# Editing a nanobody against a bacterial Fido domain-containing protein

The target, a bacterial Fido domain-containing protein: MEEKPGQVTVKASISRIIAGEPAADVVRREHRDWYAELFAPSVSAGILKRHQLVGYRSGPVFIRNSQHVPLPREALLDALEALFDLIAEEPHPAVRAVLGKHLFVFIHPYFDGNGRIGRFLMNALFASGGYPWTVIRVSRRAEYLQALEQASVSGEITLLARFIAREMAQTP

The starting nanobody, numbered sequentially: QVQLQESGGGLVQPGGSLRLSCAASGDVLSIIVLGWYRQSPGKQRELVATIIVFRSGLHVYSVKGRFTISRENAKNAWYLQMNSLKPEDTGVYYCHAYGLSGSDSWGQGTQVTVSS

In silico complex, binder last:
């Protein structure tokens, strides 16, 4: 049986969330397993060593064609702790899902795969609110920002829910 | 689009203090990370201090205990208080914002020079 990288572990995380485990605790604990599964084929191919599946990056990264300056290694643990604390405190599942993904990508704790792990994080958090698995494309910037602002500031989720539903309809 | 403008740089003697200001305009409600970076000649830009901003919570991180970042929401501004300055702190200081759109915004930079 062939499994896509990252599918087994993230599906298990989602099952625990649906069964009632607090989503913030599950994702704080298990995102490292998602990474290890996602990059295990790179170890089999000789591209990575097995110990490189454990822990976060030990050095800087450079993002081609981007002005993003990665956090220094010594800031990663504090930033990730802050991320998971903020996720735990945010009562609105769509807000915590989207914010969690964006902060994870900003923090950039791995040498590679941060976008995919960020999407796994977002969808695990969506599951905590009964949302289906979603792929969000940030092609409608103003609408997206307005929806997030309404959900974040006023607690009004209608615009965010519509935006997410539209993005789901566009997913192949 | 967030536009950022730094101020407060200048020449200061070792042991002195300086306060940098960043004023933000545009999509300021979209900001979820804000901070300060610096760049010495011939080196890469490096983090000095940052705040992860969320509606009910804040998380503050600073690389050096001599430097304190603070935020003034009413003015869409944040500040870097730099104390006990050393010549090694010389460089161009950039304010930074990261938003819900997933993009970074940078100021044009303000020069800080620490020399006797």
């Amino acid at each position: 049986m062939e499994e896509k990288p990252g599918q087994v572990t993230v599906k298990a995380s989602i099952s625990r969330i649906i069964a009632g485990e607090p989503a913030a605790d599950v994702v704080r604990r298990e995102h490292r397993d998602w990474y290890a599964e996602l990059f295990a084929p790179s170890v089999s191919a000789g591209i990575l060593k097995r110990h490189q599946l454990v822990g976060y990056r030990s050095g800087p990264v450079f993002i081609r064609n981007s002005q993003h300056v990665p956090l220094p290694r010594e800031a990663l643990l504090d930033a990730l702790e802050a991320l998971f604390d903020l996720i735990a405190e945010e009562p609105h599942p769509a807000v915590r899902a989207v914010l969690g993904k964006h902060l994870f990508v900003f923090i950039h704790p791995y040498f590679d795969g941060n976008g995919r792990i960020g999407r796994f994080l977002m969808n695990a958090l969506f599951a905590s609110g009964g949302y289906p698995w979603t792929v969000i494309r940030v092609s409608r910037r103003a609408e997206y920002l307005q929806a997030l602002e309404q959900a974040s500031v006023s607690g009004e989720i209608t615009l965010l829910a519509r935006f997410i539903a539209r993005e789901m309809a566009q997913t192949p | 689009q967030v536009q950022l403008q730094e101020s407060g740089g200048g020449l200061v003697q070792p042991g002195g203090s300086l306060r940098l200001s960043c004023a933000a305009s545009g999509d300021v409600l979209s900001i979820i990370v804000l901070g300060w970076y610096r760049q010495s000649p011939g080196k890469q830009r490096e983090l000095v201090a940052t705040i992860i901003v969320f509606r009910s919570g804040l998380h503050v991180y600073s690389v050096k205990g001599r430097f304190t970042i603070s935020r003034e929401n009413a003015k869409n501004a944040w500040y870097l208080q730099m104390n006990s300055l050393k010549p090694e702190d010389t460089g161009v200081y950039y304010c930074h914002a990261y938003g819900l759109s997933g993009s970074d915004s940078w100021g044009q930079g303000t020069q800080v020079t620490v020399s006797s």

All structures and binding changes here are computed predictions, not measurements.

## Round 1

We change binder Leu29 to Asn and Phe54 to Leu. Leu29, in CDR1, touches target Glu149; Phe54, in CDR2, lies against target Leu86, Glu90 and Leu99. Does the pair improve predicted binding, or is it a liability?

Prediction: It's a liability. Asn29 makes a backbone hydrogen bond to target Ser152 and touches Val153, while Leu54 keeps only target Leu86. Either edit could be responsible.

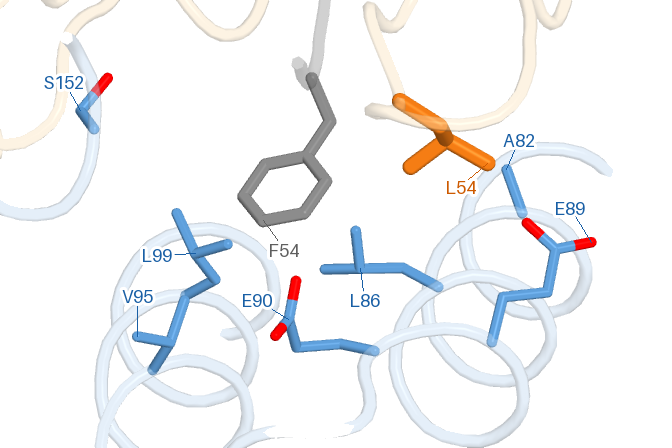
Phe54 to Leu near target Leu86, Glu90 and Leu99, with the old side chain gray, the new orange and target residues blue. The close-ups each come from a single predicted structure, whose polar contacts are dashed; only those that persist from model to model count as bonds in the text.

## Round 2

Binder Leu100, in CDR3, rests on target Leu148. Is Leu100 to Gly worth synthesizing for tighter binding?

Prediction: No, it probably binds far worse. No reliable pose emerges. Glycine removes a hydrophobic contact and may also loosen the loop.

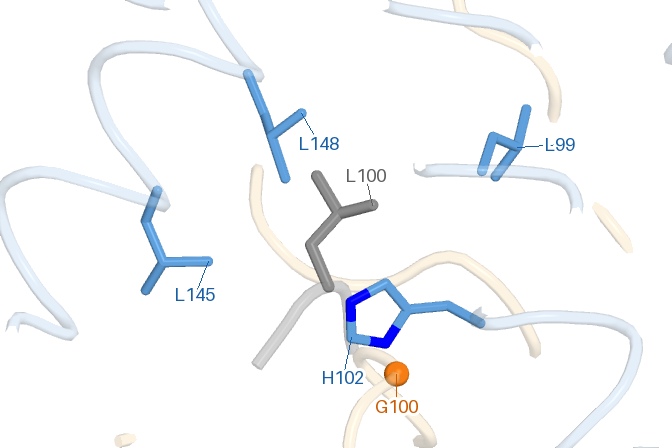
Leu100 to Gly near target His102 and Leu148.

## Round 3

Binder Arg55, in CDR2, forms a salt bridge with target Glu90 and touches Ser152. Should Arg55 to Leu bind worse than the baseline?

Prediction: Yes, it is worse. The binder's placement becomes uncertain, plausibly because leucine cannot pair with the acidic side chain.

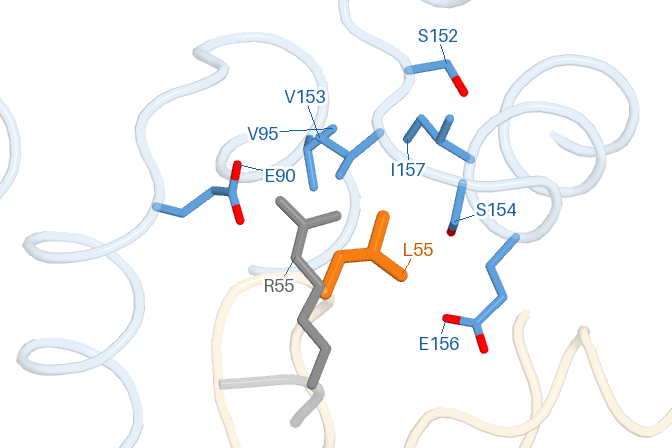
Arg55 to Leu near target Glu90 and Ser152.

## Round 4

Binder Ile52, in CDR2, contacts target Leu103, and binder Tyr98, in CDR3, contacts target Phe106. How would you characterise Ile52 to Val with Tyr98 to Ser?

Prediction: Very unfavourable, with no dependable pose. Both side chains shrink, probably weakening hydrophobic packing, though their effects cannot be separated.

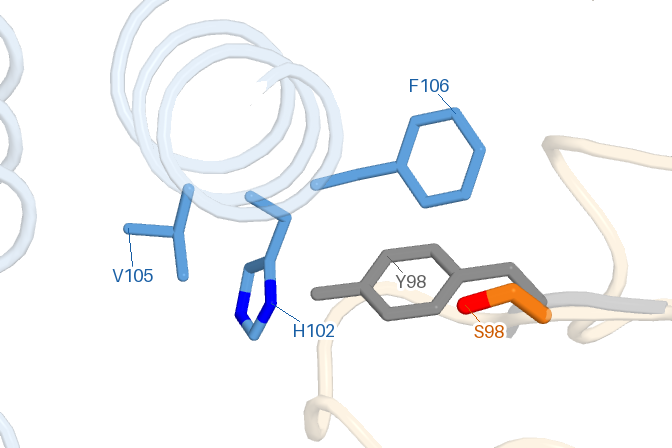
Tyr98 to Ser near target His102 and Phe106.

## Round 5

Binder Tyr98 leans on target Phe106, while binder Ser101 only grazes target Arg141 and Leu145. Should we expect improvement from Tyr98 to Val with Ser101 to Asn?

Prediction: No, expect a steep decline. The complex is too uncertain to inspect, but the lost aromatic ring is one suspect.

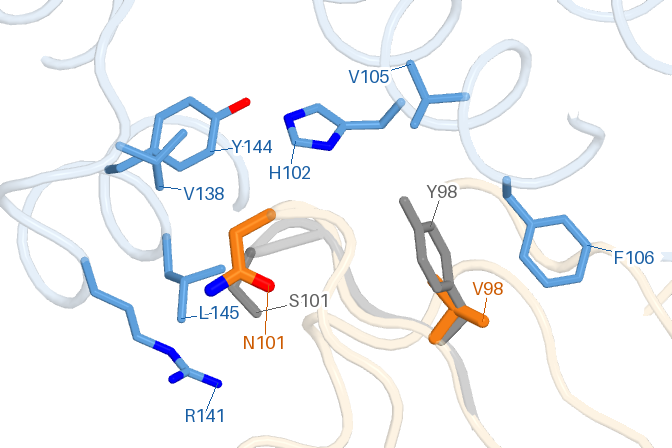
Tyr98 to Val and Ser101 to Asn near target Phe106, Arg141 and Leu145.

## Round 6

Now change binder Arg55 to Tyr and Leu100 to Gly, residues that engage target Glu90 and Leu148 respectively. Is predicted binding better, worse or the same?

Prediction: Far worse, without a settled pose. The glycine edit is very costly alone, so tyrosine's share is unclear.

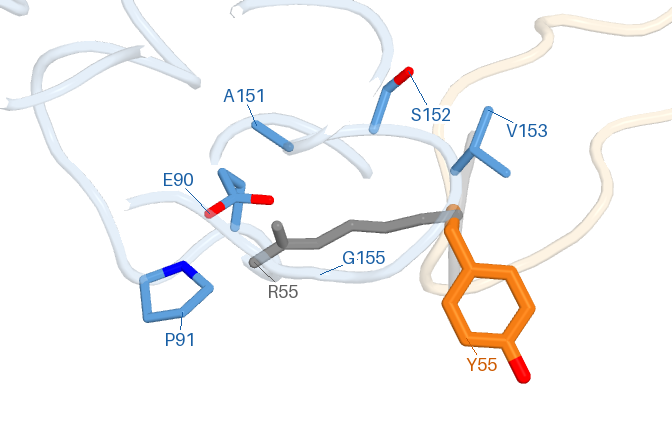
Arg55 to Tyr near target Glu90 and Pro91.

## Round 7

In CDR3, Ser101 hardly reaches the target, whereas Asp104 hydrogen-bonds to target His68. Does Ser101 to Tyr with Asp104 to Gln help, or is it a liability?

Prediction: It's a liability. Tyr101 hydrogen-bonds to target Arg141 and Glu149, and Gln104 retains its partner. Despite other gains, binder Phe54 loses target Glu90, binder His96 loses target Phe106, and binder Trp106 loses its hydrogen bond to target Gln67. Those losses may outweigh the new contacts.

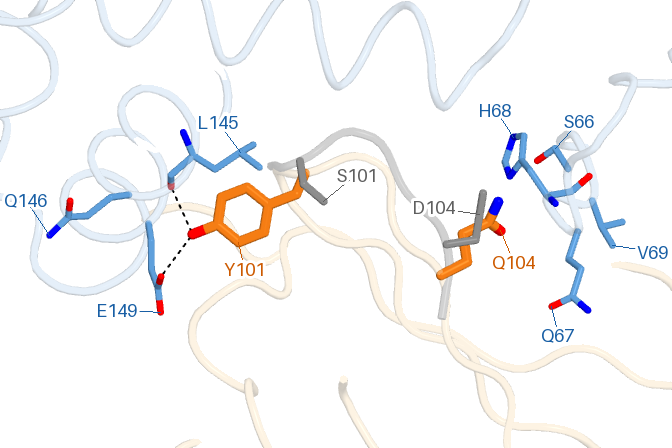
Ser101 to Tyr and Asp104 to Gln near target His68, Leu145 and Glu149.

## Round 8

Binder Arg55 and Tyr98 still hold target Glu90 and Phe106. Is Arg55 to Gly with Tyr98 to Leu worth making?

Prediction: No, it probably binds much worse. No convincing arrangement appears, perhaps because a charge pair and an aromatic contact vanish together.

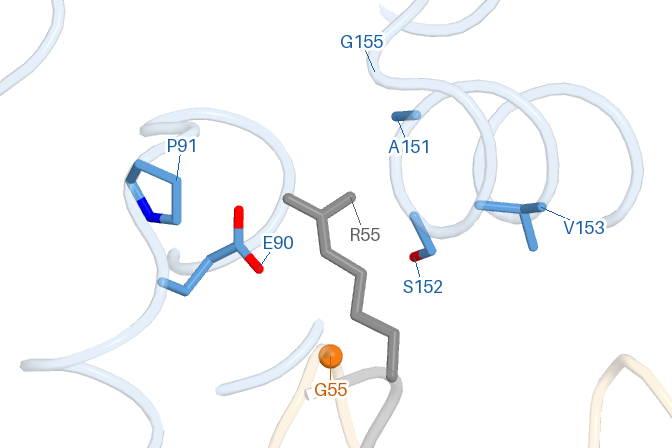
Arg55 to Gly near target Glu90 and Ser152.

## Round 9

Return to binder Ile52 and Tyr98, against target Leu103 and Phe106. Should Ile52 to Phe with Tyr98 to Phe bind worse than the baseline, still our starting design?

Prediction: No, it is better, and both edits enter the baseline. Phe52 reaches target Ala82, Leu103, Phe106 and Ile107, while Phe98 keeps target Phe106 without a hydroxyl. Fuller packing against these hydrophobic helix residues may explain the gain, though neither edit is tested alone.

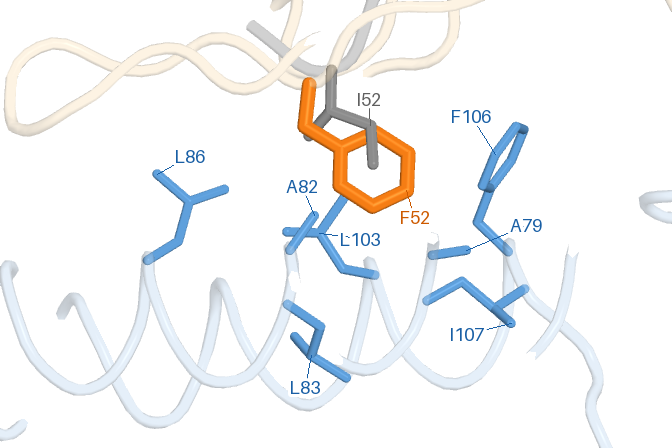
Ile52 to Phe near target Ala82, Leu103, Phe106 and Ile107.

## Round 10

Binder Gly102, in CDR3, has no lasting target contact. What is the effect of Gly102 to Val?

Prediction: Unfavourable; modelled binding suffers. Valine finds no steady partner either, so contacts do not explain the decline.

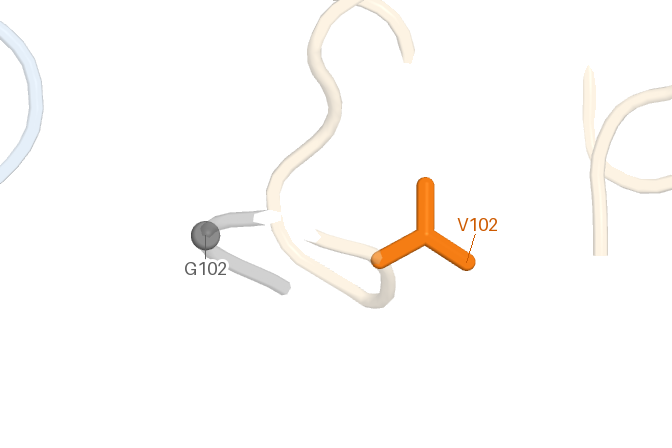
Gly102 to Val, with no target residue near enough to draw.

## Round 11

Binder Ser56 lacks a regular partner; binder Leu100 touches target Leu148 and now makes a backbone hydrogen bond to target His102. Should Ser56 to Phe with Leu100 to Pro bring improvement?

Prediction: No, expect a large decline. The binder cannot be placed reliably. Proline may distort the hydrogen-bonding backbone, although Phe56 could also contribute.

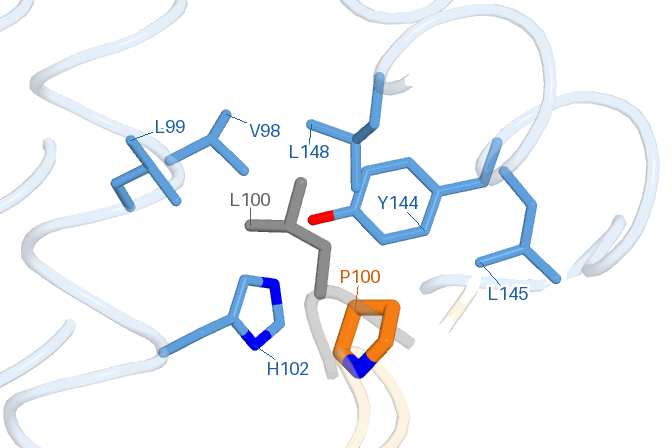
Leu100 to Pro near target His102 and Leu148.

## Round 12

With target His102 and Leu148 again at stake, is binder Leu100 to Asn better, worse or the same as the baseline?

Prediction: Far worse. Asn100 merely brushes those residues and their neighbours. Since asparagine is similar in size but polar, hydrophobic character probably matters here.

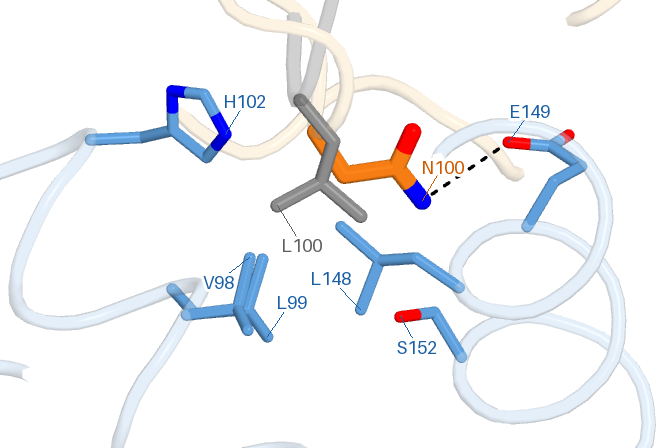
Leu100 to Asn near target Leu99, His102 and Leu148.

## Round 13

Binder Arg55 pairs with target Glu90, and binder Phe98 meets target Phe106. Is Arg55 to Leu with Phe98 to Gly an improvement or a liability?

Prediction: A severe liability, leaving the pose unresolved. The leucine edit hurts alone in round 3, and removing the ring likely adds to the damage.

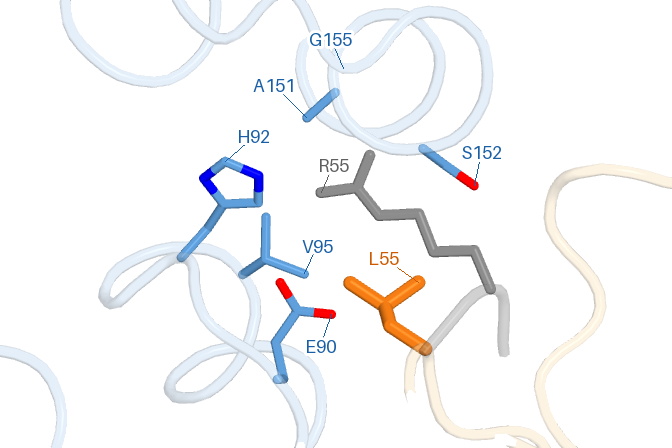
Arg55 to Leu near target Glu90 and His92.

## Round 14

Binder Ser101 makes no consistent contact in this baseline. Is Ser101 to Trp worth synthesizing?

Prediction: Probably not; computed binding looks unchanged, so serine stays. Trp101 lies against target His102, Arg141 and Tyr144, and further contacts form elsewhere. Added contacts alone do not guarantee a gain.

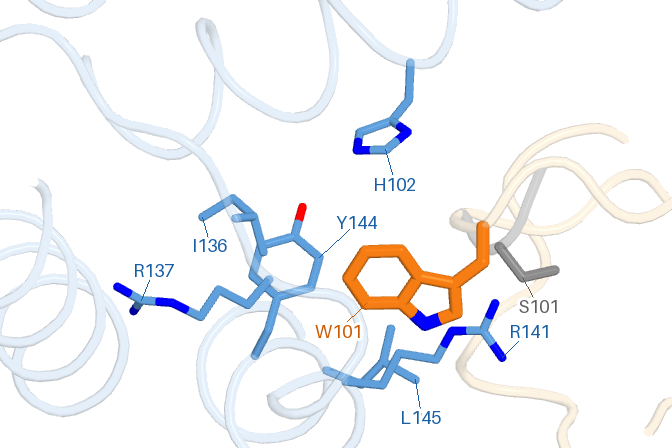
Ser101 to Trp near target His102, Arg141 and Tyr144.

## Round 15

Binder Gly102 has no steady partner, while binder Asp104 hydrogen-bonds to target His68. Should Gly102 to Met with Asp104 to His bind worse than the baseline?

Prediction: Yes, far worse. Met102 touches target His102 and Val105; His104 keeps the hydrogen bond and adds target Gln67 and Phe106. The binder shifts, suggesting that the combined bulk fits poorly.

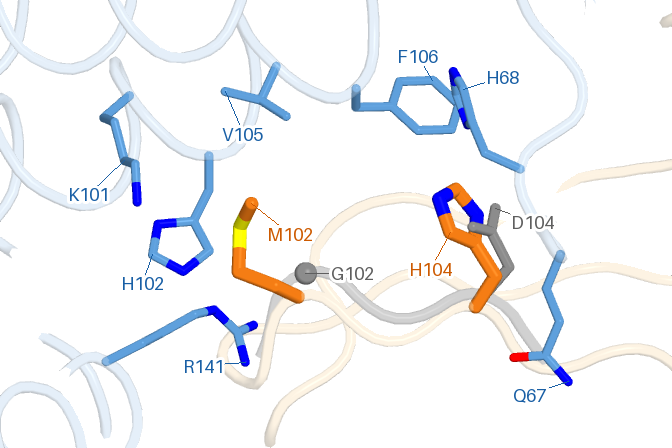
Gly102 to Met and Asp104 to His near target His68, His102 and Val105.

## Round 16

Stay with binder Gly102, still without a partner. How would you characterise Gly102 to Asp?

Prediction: Favourable; modelled binding improves, and the edit joins the baseline. Asp102 forms a salt bridge with target Lys101 and a hydrogen bond to target His102, which binder Ile32 now also touches. Complementary charge probably supplies what valine and methionine cannot.

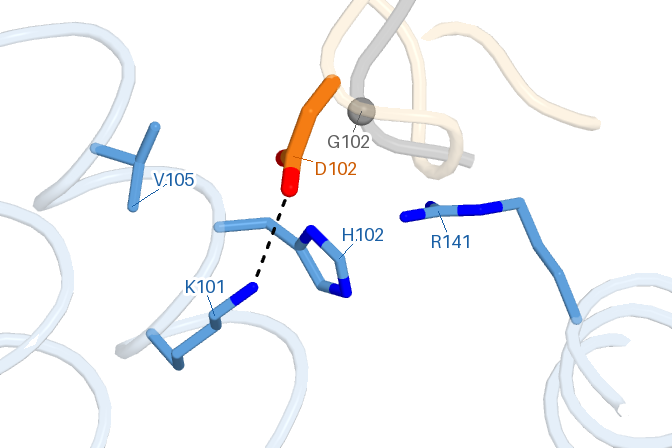
Gly102 to Asp near target Lys101 and His102.

## Round 17

Binder Leu29 sits against target Glu149. Should we expect Leu29 to Ala to improve the binder?

Prediction: No, expect no meaningful change; leucine stays. Alanine keeps that contact, suggesting the longer side chain adds little.

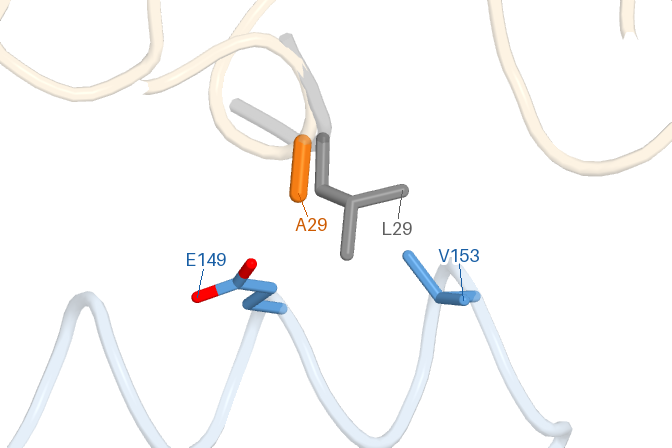
Leu29 to Ala near target Glu149 and Val153.

## Round 18

Binder Phe54 covers target Leu86, Glu90, Val95 and Leu99; binder Leu58 has no persistent contact. Is Phe54 to Gly with Leu58 to Ile better, worse or the same?

Prediction: Better, and both edits are kept. Gly54 only skims the target, but the pose shifts. Ile58 meets target Ala82 and Leu86, binder Arg55 gains target Glu89 and Pro91, and binder Ser56 makes a backbone hydrogen bond to that same Glu89. Together, the edits may let CDR2 settle more snugly.

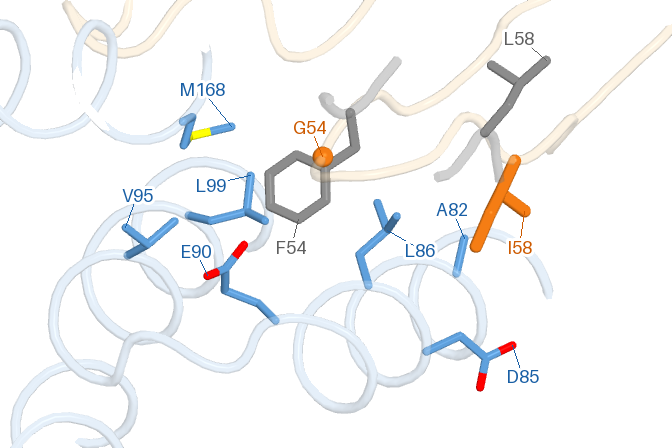
Phe54 to Gly and Leu58 to Ile near target Ala82, Leu86 and Leu99.

## What does this target want?

The best design carries Phe52, Gly54, Ile58, Phe98 and Asp102, and is predicted to bind far better than the start: QVQLQESGGGLVQPGGSLRLSCAASGDVLSIIVLGWYRQSPGKQRELVATIFVGRSGIHVYSVKGRFTISRENAKNAWYLQMNSLKPEDTGVYYCHAFGLSDSDSWGQGTQVTVSS

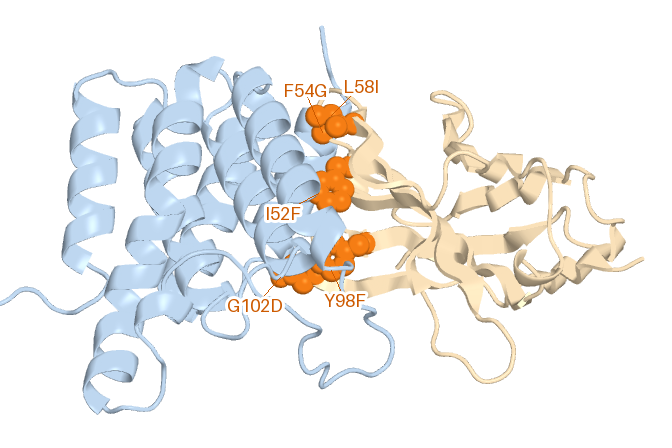
The final complex, with the target pale blue, the binder pale orange and side chains that differ from the start as orange spheres.

The predictions favor a hydrophobic centre: binder Phe52 against target Leu103, Phe106 and Ile107, an aromatic ring at binder position 98 against target Phe106, and binder Leu100, which ends up against target His102 and Ala165. In CDR2, Gly54 and Ile58 are favored as a pair.

Around that centre, they favor matched polar partners: binder Arg55 with target Glu90, binder Asp102 with target Lys101, and binder Asp104 with target His68. The binder's unedited framework residues Tyr37, Leu47 and Trp106 support the target loop from Gln67 to Pro72.

They disfavor shrinking binder Leu100 or making it polar, removing the charge at 55, and putting hydrophobic side chains at 102. Every variant lacking the ring at 98 is also predicted to bind far worse, though each carries a second edit.